# Mutating an antibody Fv against a bacterial RNA-binding protein

The binder covers a helix, neighbouring strands and loops, and the C-terminal tail of an RNA-binding protein from Bacilli. All structures and binding outcomes here come from computation, not experiment.

Target: MKTHYLKIAPIFYRDVVSGKKKFEIRVNDRNFLEGDHLILHEYENGEYTGNEVEVLVTYIPDFPLPDDYVVMGIELYKEESQ

Starting Fv: VH: QVQLQESGPGLVAPSQSLSITCTVSGFPIFLRTINWVRQPPGKGLEWLGMIAYGEMTRYNSALKSRLSISKDNSKSQVFLKMNSLHTDDTARYYCARQYAFTFAYWGQGTTVTVSS VL: DIVLTQSPASLSASVGETVTITCRASGNIDNEVAWYQQKQGKSPQLLVYYASRLSDGVPSRFSGSGSGTQYSLKINSLQPDDFGSYYCQHSYSYGTFGGGTKLEIK

Predicted complex (target, then binder):
């Protein structure tokens, strides 16, 4: 189980945190696997905004896409506090 | 399990500087945004600033000239420094970890009194 | 910068009553609103995010609503444990907080 950190544009960041966007499409340059975590860092105009969200990769279809793209089903992940 | 804990000086004289340390556990801080919030006695919450991925910082515009936030990833610590203290800076100071667009994880806070 | 105006500043109510706290934004904030509860001497705790979604472990008698510039937190059937202060926040940029509402139980 790996944690990957990726950039995300503000409009898509908002859609992920709102629950509207339940997937990510990326070039599979990192060997993404089901059960991996993504930390999506909002990035705008060449800099990080400070907004971030963690998601769990719940499903990767066994369906080949052009140019080594992968579709990943995601859900918001919130760590336990003590 | 995500935990944050602030430690600070307790009592500081006016015109001096304040340094507060937020020590965290349960997550690597280089991946996360840590915010500082203060609360004067009997008053509301005031956001001070944050440090994010890439060590990007942002500050409350009213306080920006006096604030500095930094971190040491190897020690899992975030530092708040505030210069030129006034008695109005007396408050409980919190660090909080951002989750999405909320502050879901808070430290206990540490009280700082600015008094001569 | 977005300014949040929270009302009322203080409120007294009896156990079993229903109360509503409001948060008005100076511009549209697209449901990017959180509500926090702070009991005396304790750190704030997240109750509601994205205007209407309950944080884990929050009783269903709490509910958030609103859109655009007007948002509300409603507490049904007040319990003794509900007294304290409540804050709204526009968390998308700069962590802007409302001024707070102190809820006192009669």
């Amino acid at each position: 189980m790996k944690t990957h950190y990726l950039k995300i544009a503000p409009i898509f960041y908002r859609d992920v945190v709102s629950g509207k966007k339940k997937f990510e499409i990326r070039v599979n340059d990192r060997n993404f696997l089901e059960g991996d975590h993504l930390i999506l860092h909002e990035y705008e105009n060449g800099e990080y905004t400070g907004n971030e969200v963690e998601v769990l990769v719940t499903y990767i279809p066994d369906f080949p896409l052009p140019d080594d793209y992968v579709v990943m089903g995601i859900e918001l992940y919130k760590e336990e506090s003590q | 399990q995500v935990q944050l804990q602030e430690s600070g000086p307790g009592l500081v004289a006016p015109s001096q500087s304040l340094s507060i340390t937020c020590t965290v556990s349960g997550f690597p801080i280089f991946l996360r945004t840590i915010n500082w919030v203060r609360q004067p006695p009997g008053k509301g919450l005031e956001w001070l600033g944050m440090i994010a991925y890439g060590e990007m910082t942002r500050y409350n515009s009213a306080l920006k000239s006096r604030l500095s936030i930094s971190k040491d990833n190897s020690k899992s610590q975030v530092f708040l420094k505030m210069n030129s203290l006034h008695t109005d800076d007396t408050a409980r100071y919190y660090c909080a970890r951002q989750y999405a667009f909320t502050f879901a994880y808070w430290g206990q806070g540490t009280t700082v009194t600015v008094s001569s | 910068d977005i300014v949040l105006t929270q009302s009322p500043a203080s409120l007294s109510a009896s156990v079993g009553e229903t109360v509503t706290i409001t948060c008005r934004a100076s511009g549209n904030i697209d449901n990017e609103v959180a509500w926090y509860q702070q009991k005396q001497g304790k750190s704030p705790q997240l109750l509601v995010y994205y205007a209407s979604r309950l944080s884990d472990g929050v009783p269903s008698r709490f509910s958030g609503s609103g859109s655009g510039t007007q948002y509300s937190l409603k507490i049904n059937s007040l319990q003794p444990d509900d007294f304290g202060s409540y804050y709204c926040q526009h968390s998308y940029s700069y962590g802007t907080f409302g001024g707070g509402t102190k809820l006192e139980i009669k």

H: and L: mark the binder's heavy and light chains, each numbered sequentially; unprefixed residues are the target's. Each variant is made from, and compared with, the incumbent, the best design so far.

## H:arginine 58 to glutamine

Problem: H:Arg58, in CDR-H2, forms a salt bridge with Glu47. What is the predicted consequence for binding?

Solution: Essentially none. H:Gln58 hydrogen-bonds to the Thr49 backbone instead, so the salt bridge seems dispensable.

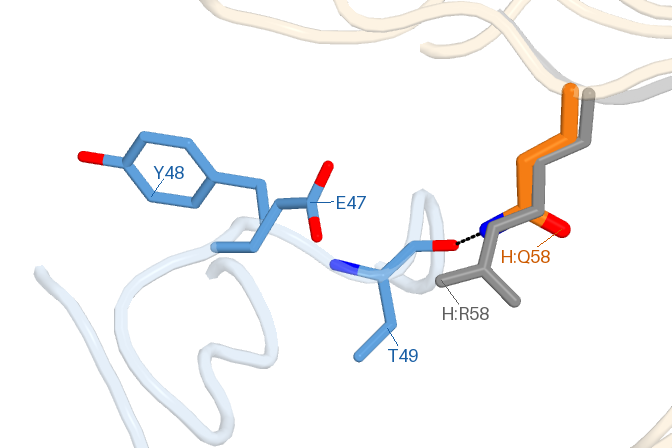
H:Arg58 (gray) to glutamine (orange), beside target residues Glu47, Tyr48 and Thr49 (blue). Throughout, dashed lines are the polar contacts of just the one model drawn; the text follows the consensus of the predictions, so the two can differ.

## H:arginine 32 to asparagine, L:tyrosine 50 to leucine

Problem: H:Arg32, in CDR-H1, pairs with Glu52, Glu54 and Glu79 and touches Ile39. L:Tyr50, in CDR-L2, rests on Ser18. Is the modelled variant a weaker or stronger partner?

Solution: Much weaker, it appears, with no reliable placement. Losing a positive charge among glutamates is a plausible cause, though neither mutation is isolated.

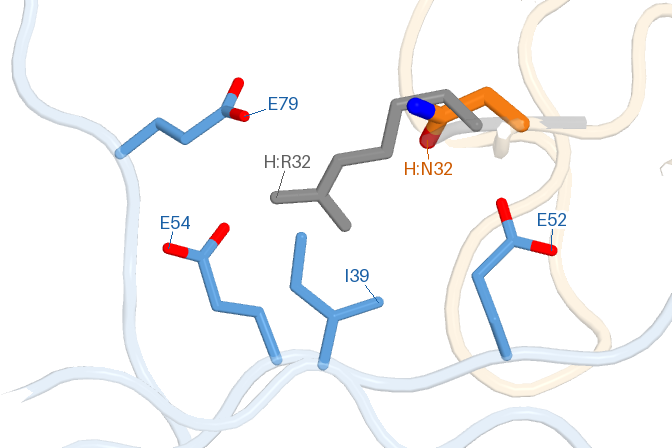
H:Arg32 to asparagine, with Ile39, Glu52, Glu54 and Glu79.

## L:arginine 53 to asparagine

Problem: L:Arg53, in CDR-L2, touches Ser18 and hydrogen-bonds to its backbone. Would I regret ordering this?

Solution: Not really; predicted binding is unchanged. L:Asn53 makes no lasting contact, suggesting this edge contributes little.

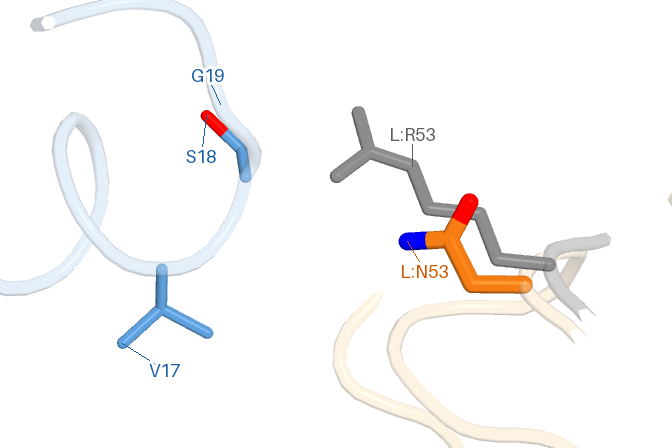
L:Arg53 to asparagine, with Val17, Ser18 and Gly19.

## L:tyrosine 50 to phenylalanine, L:tyrosine 92 to glycine

Problem: L:Tyr50 touches Ser18; L:Tyr92, in CDR-L3, lies against Arg14 and hydrogen-bonds to Glu42. Is binding lost?

Solution: No, it is predicted to hold. L:Phe50 still meets Ser18, while L:Gly92 loses touch with the target. The L:Tyr92 ring appears expendable.

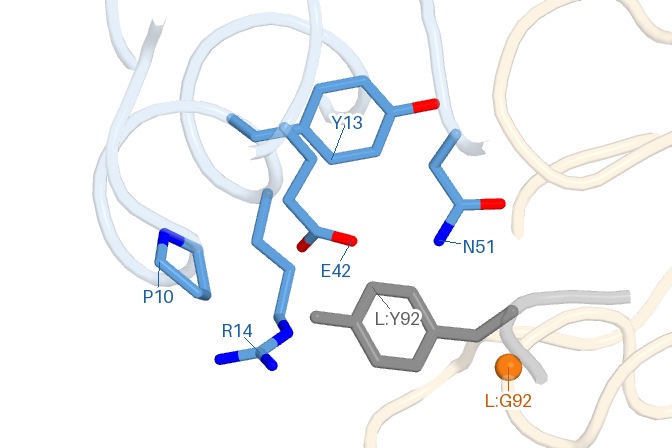
L:Tyr92 to glycine, with Tyr13, Arg14 and Glu42.

## H:arginine 32 to asparagine, H:methionine 56 to tyrosine

Problem: H:Arg32 engages the glutamate cluster; H:Met56, in CDR-H2, leans on Thr49. Should this variant bind less or more avidly?

Solution: Far less avidly in the model, which finds no dependable pose. The recurring loss of H:Arg32 is the likelier cause.

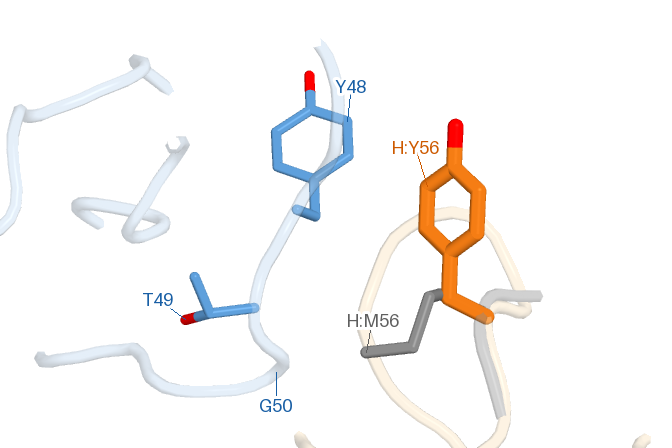
H:Met56 to tyrosine, overlaid on the earlier design's pose, with Tyr48, Thr49 and Gly50.

## H:arginine 58 to isoleucine

Problem: H:Arg58 pairs with Glu47. How does computed binding respond to a hydrophobic replacement?

Solution: It is about unaltered. H:Ile58 only grazes Thr49, so this position apparently needs neither charge nor a hydrogen bond.

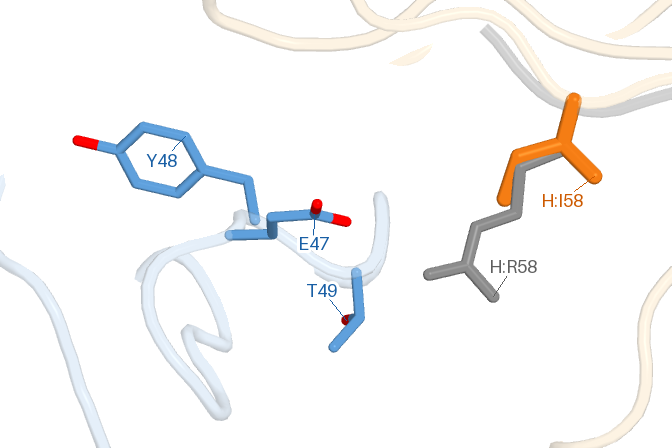
H:Arg58 to isoleucine, with Glu47, Tyr48 and Thr49.

## H:arginine 58 to lysine, H:tyrosine 99 to phenylalanine

Problem: H:Arg58 pairs with Glu47. H:Tyr99, in CDR-H3, touches Tyr77 and Lys78 and hydrogen-bonds to the Tyr77 backbone. Weaker or stronger?

Solution: Much stronger, by prediction, and this becomes the incumbent. H:Lys58 hydrogen-bonds to the Thr49 backbone, and H:Phe99 adds Leu76 to its packing. Elsewhere, L:Asp30 pairs with Arg14 and the H:Leu31 backbone bonds to His41, while H:Ala100 loses its backbone hydrogen bonds. A less polar ring may suit Leu76, but the credit cannot be divided.

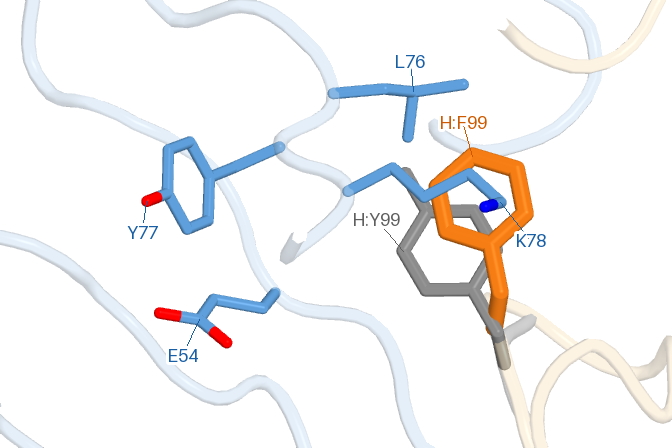
H:Tyr99 to phenylalanine, with Leu76, Tyr77 and Lys78.

## H:tyrosine 105 to methionine, L:tyrosine 92 to tryptophan

Problem: H:Tyr105, in CDR-H3, touches Glu79 and Ser81 and hydrogen-bonds to the Glu79 backbone. L:Tyr92 meets Tyr13, Arg14 and Glu42. Would I regret this order?

Solution: Probably; predicted binding gets far worse. Both replacements keep the packing but lose the hydrogen bonds, and H:Val2 loses its backbone bond to Glu80. Since glycine was tolerated at L:92, a loosened tail or tryptophan's bulk may be responsible.

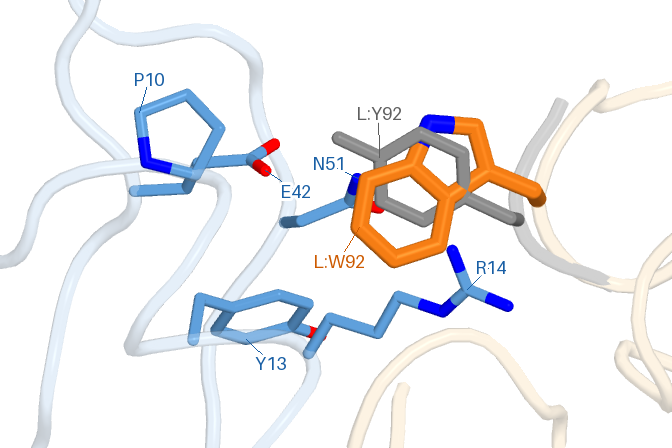
L:Tyr92 to tryptophan, with Tyr13, Arg14 and Glu42.

## H:arginine 97 to asparagine, H:tyrosine 105 to arginine

Problem: H:Arg97, in CDR-H3, forms a salt bridge with Glu79, whose backbone H:Tyr105 holds. Is binding lost?

Solution: Yes, predicted binding declines sharply, and no convincing complex emerges. A new arginine nearby seemingly cannot replace this pair's hold on the tail.

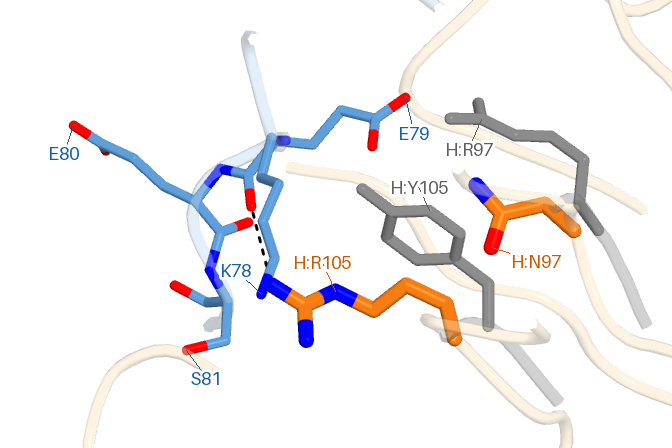
H:Arg97 to asparagine and H:Tyr105 to arginine, with Lys78, Glu79, Glu80 and Ser81.

## H:arginine 32 to leucine, L:tyrosine 50 to aspartate

Problem: H:Arg32 now pairs with Glu52 and Glu54 and touches Ile39; L:Tyr50 rests on Ser18. Is the variant expected to bind less or more avidly?

Solution: Far less avidly, with no trustworthy pose. Leucine cannot offset the glutamates' charge, a likely cause, though L:Asp50 may contribute.

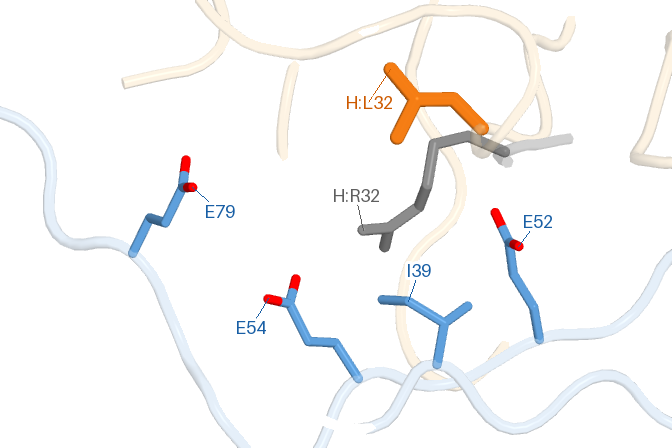
H:Arg32 to leucine, with Ile39, Glu52, Glu54 and Glu79.

## H:leucine 31 to isoleucine

Problem: H:Leu31, in CDR-H1, nestles against Tyr5 and Ile39, its backbone bonded to His41. What is the modelled effect on binding?

Solution: Little change. H:Ile31 keeps the packing without the backbone bond; similar hydrophobic side chains seem interchangeable here.

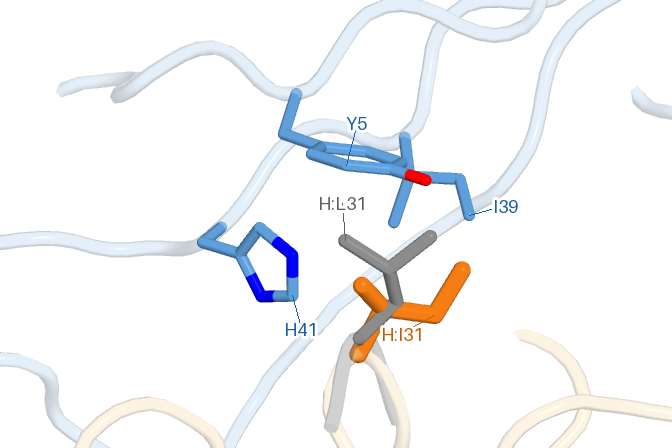
H:Leu31 to isoleucine, with Tyr5, Ile39 and His41.

## H:threonine 33 to asparagine, H:tyrosine 53 to aspartate

Problem: H:Thr33, in CDR-H1, hydrogen-bonds to Gly50 and Glu52. H:Tyr53, in CDR-H2, bonds to Tyr5 and lies against His41 and Tyr48. Is this partner weaker or stronger?

Solution: Much weaker in the computation, and its placement is uncertain. Lost aromatic packing, added negative charge or a poor fit at Gly50 could each explain it.

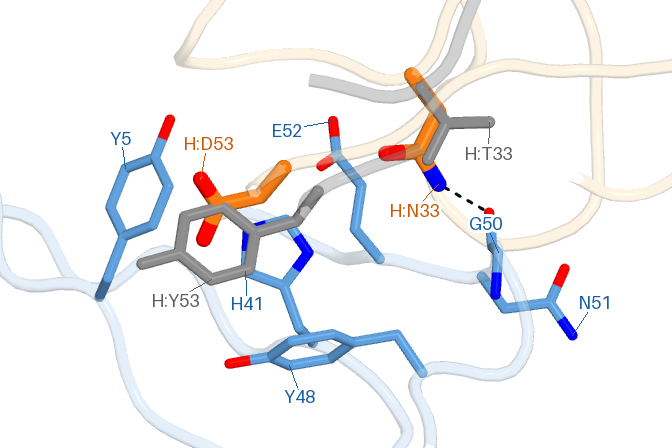
H:Thr33 to asparagine and H:Tyr53 to aspartate, with Tyr5, His41, Tyr48, Gly50 and Glu52.

## H:leucine 31 to glutamate

Problem: H:Leu31 sits against the strand residues Tyr5 and Ile39. Would I regret ordering a charge here?

Solution: No, predicted binding improves, and the mutation is kept. H:Glu31 retains the packing and the His41 backbone bond while adding a hydrogen bond to Tyr5. That bond, which isoleucine cannot offer, probably explains the gain, even as H:Lys58 releases Thr49.

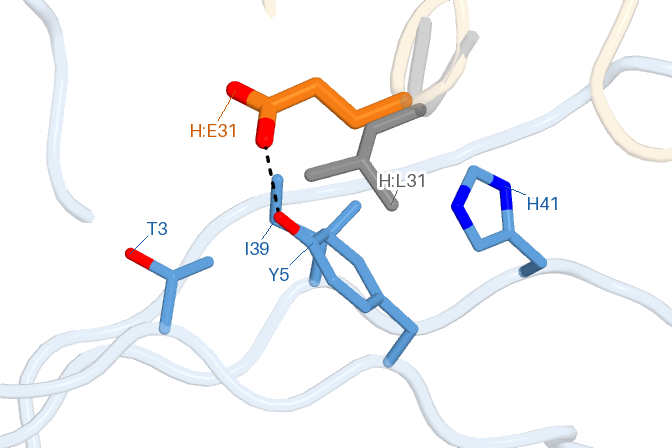
H:Leu31 to glutamate, with Thr3, Tyr5, Ile39 and His41.

## H:phenylalanine 101 to serine, L:tyrosine 50 to phenylalanine

Problem: H:Phe101, in CDR-H3, touches Tyr13 and Val17, its backbone bonded to Tyr13. L:Tyr50 meets Ser18. Is binding lost?

Solution: No, the model shows a gain, and both mutations carry forward. H:Ser101 adds a side-chain hydrogen bond to Tyr13, touches Asn51 and pairs backbones with Glu52. L:Phe50 spreads across Arg14, Val17 and Ser18. The smaller serine may let both loops settle closer, though neither mutation is tested alone.

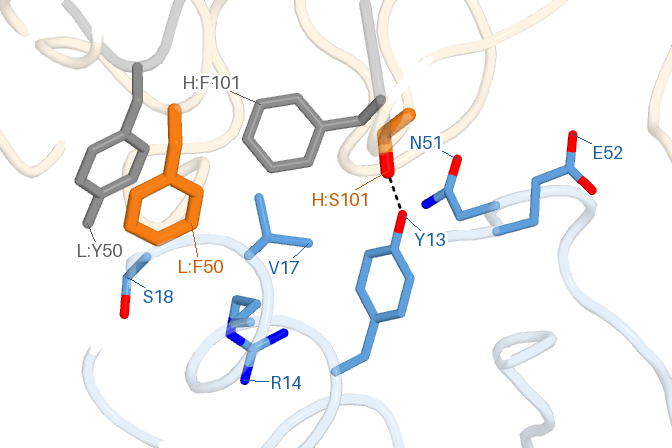
H:Phe101 to serine and L:Tyr50 to phenylalanine, with Tyr13, Arg14, Val17, Ser18, Asn51 and Glu52.

## L:glutamate 32 to tyrosine

Problem: L:Glu32, in CDR-L1, forms a salt bridge with Arg14. Is the variant predicted to bind less or more avidly?

Solution: More avidly, making it the incumbent. L:Tyr32 lies against Tyr13, Arg14 and Glu42 and hydrogen-bonds to Glu42. The ring probably buries more surface while removing a negative charge near Glu42.

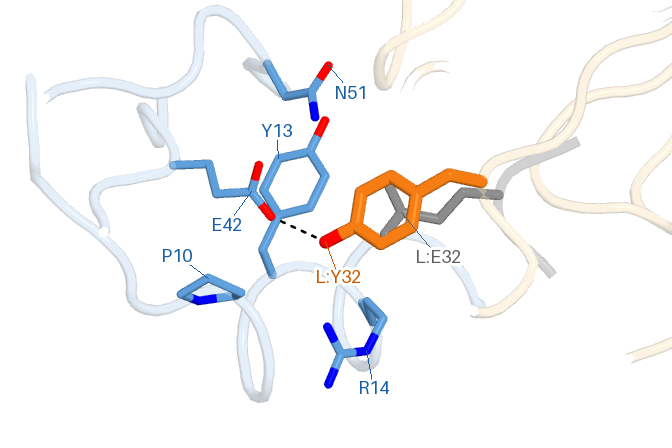
L:Glu32 to tyrosine, with Tyr13, Arg14 and Glu42.

## L:arginine 53 to tyrosine

Problem: L:Arg53 touches Ser18 and hydrogen-bonds to the backbones of Val17 and Ser18. What happens to computed binding?

Solution: It barely moves, so the incumbent stays. L:Tyr53 keeps only the Ser18 contacts; as with asparagine, the position seems permissive.

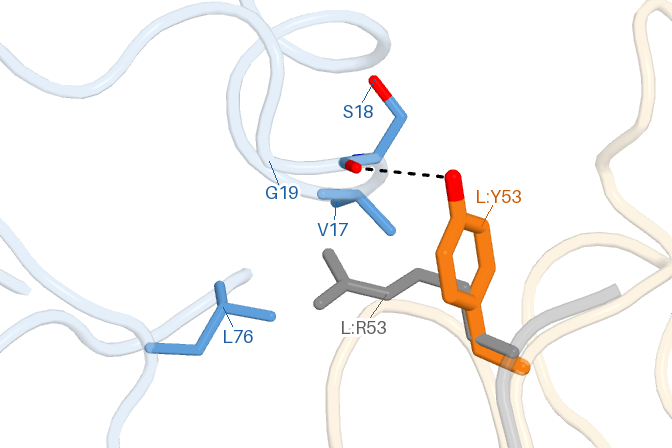
L:Arg53 to tyrosine, with Val17, Ser18 and Gly19.

## What this target wants

The best design carries H:Glu31, H:Lys58, H:Phe99, H:Ser101, L:Tyr32 and L:Phe50. It is predicted to bind far better than the start, through a confidently modelled interface.

Final Fv: VH: QVQLQESGPGLVAPSQSLSITCTVSGFPIFERTINWVRQPPGKGLEWLGMIAYGEMTKYNSALKSRLSISKDNSKSQVFLKMNSLHTDDTARYYCARQFASTFAYWGQGTTVTVSS VL: DIVLTQSPASLSASVGETVTITCRASGNIDNYVAWYQQKQGKSPQLLVYFASRLSDGVPSRFSGSGSGTQYSLKINSLQPDDFGSYYCQHSYSYGTFGGGTKLEIK

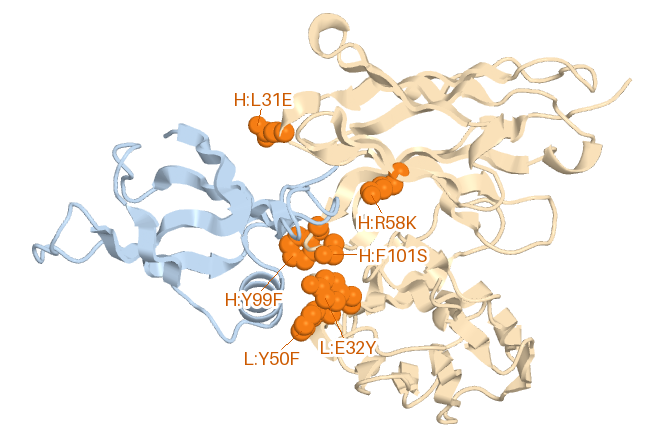
The final complex, with the target pale blue, the binder pale orange and changed side chains as orange spheres.

On the acidic strands and tail, the predictions favor H:Arg32 facing Glu52, Glu54 and Glu79, with H:Arg97 and H:Tyr105 also holding Glu79. They favor keeping small, polar H:Thr33 at Gly50 and aromatic H:Tyr53 by His41 and Tyr48. Variants replacing these all fare far worse, although always with a second mutation present.

The modelled gains come with a side chain at H:31 that both packs and hydrogen-bonds to Tyr5, phenylalanine at H:99 near Lys78, a small polar residue at H:101 by Tyr13, and rings at L:32 and L:50 along the helix. Of these, only H:Glu31 and L:Tyr32 are shown to help alone.

H:58 and L:53 appear tolerant, and L:92 accepts glycine. The predictions argue against stripping positive charge from beside the glutamate cluster, loosening the hold on the tail, or assuming that every salt bridge is worth keeping.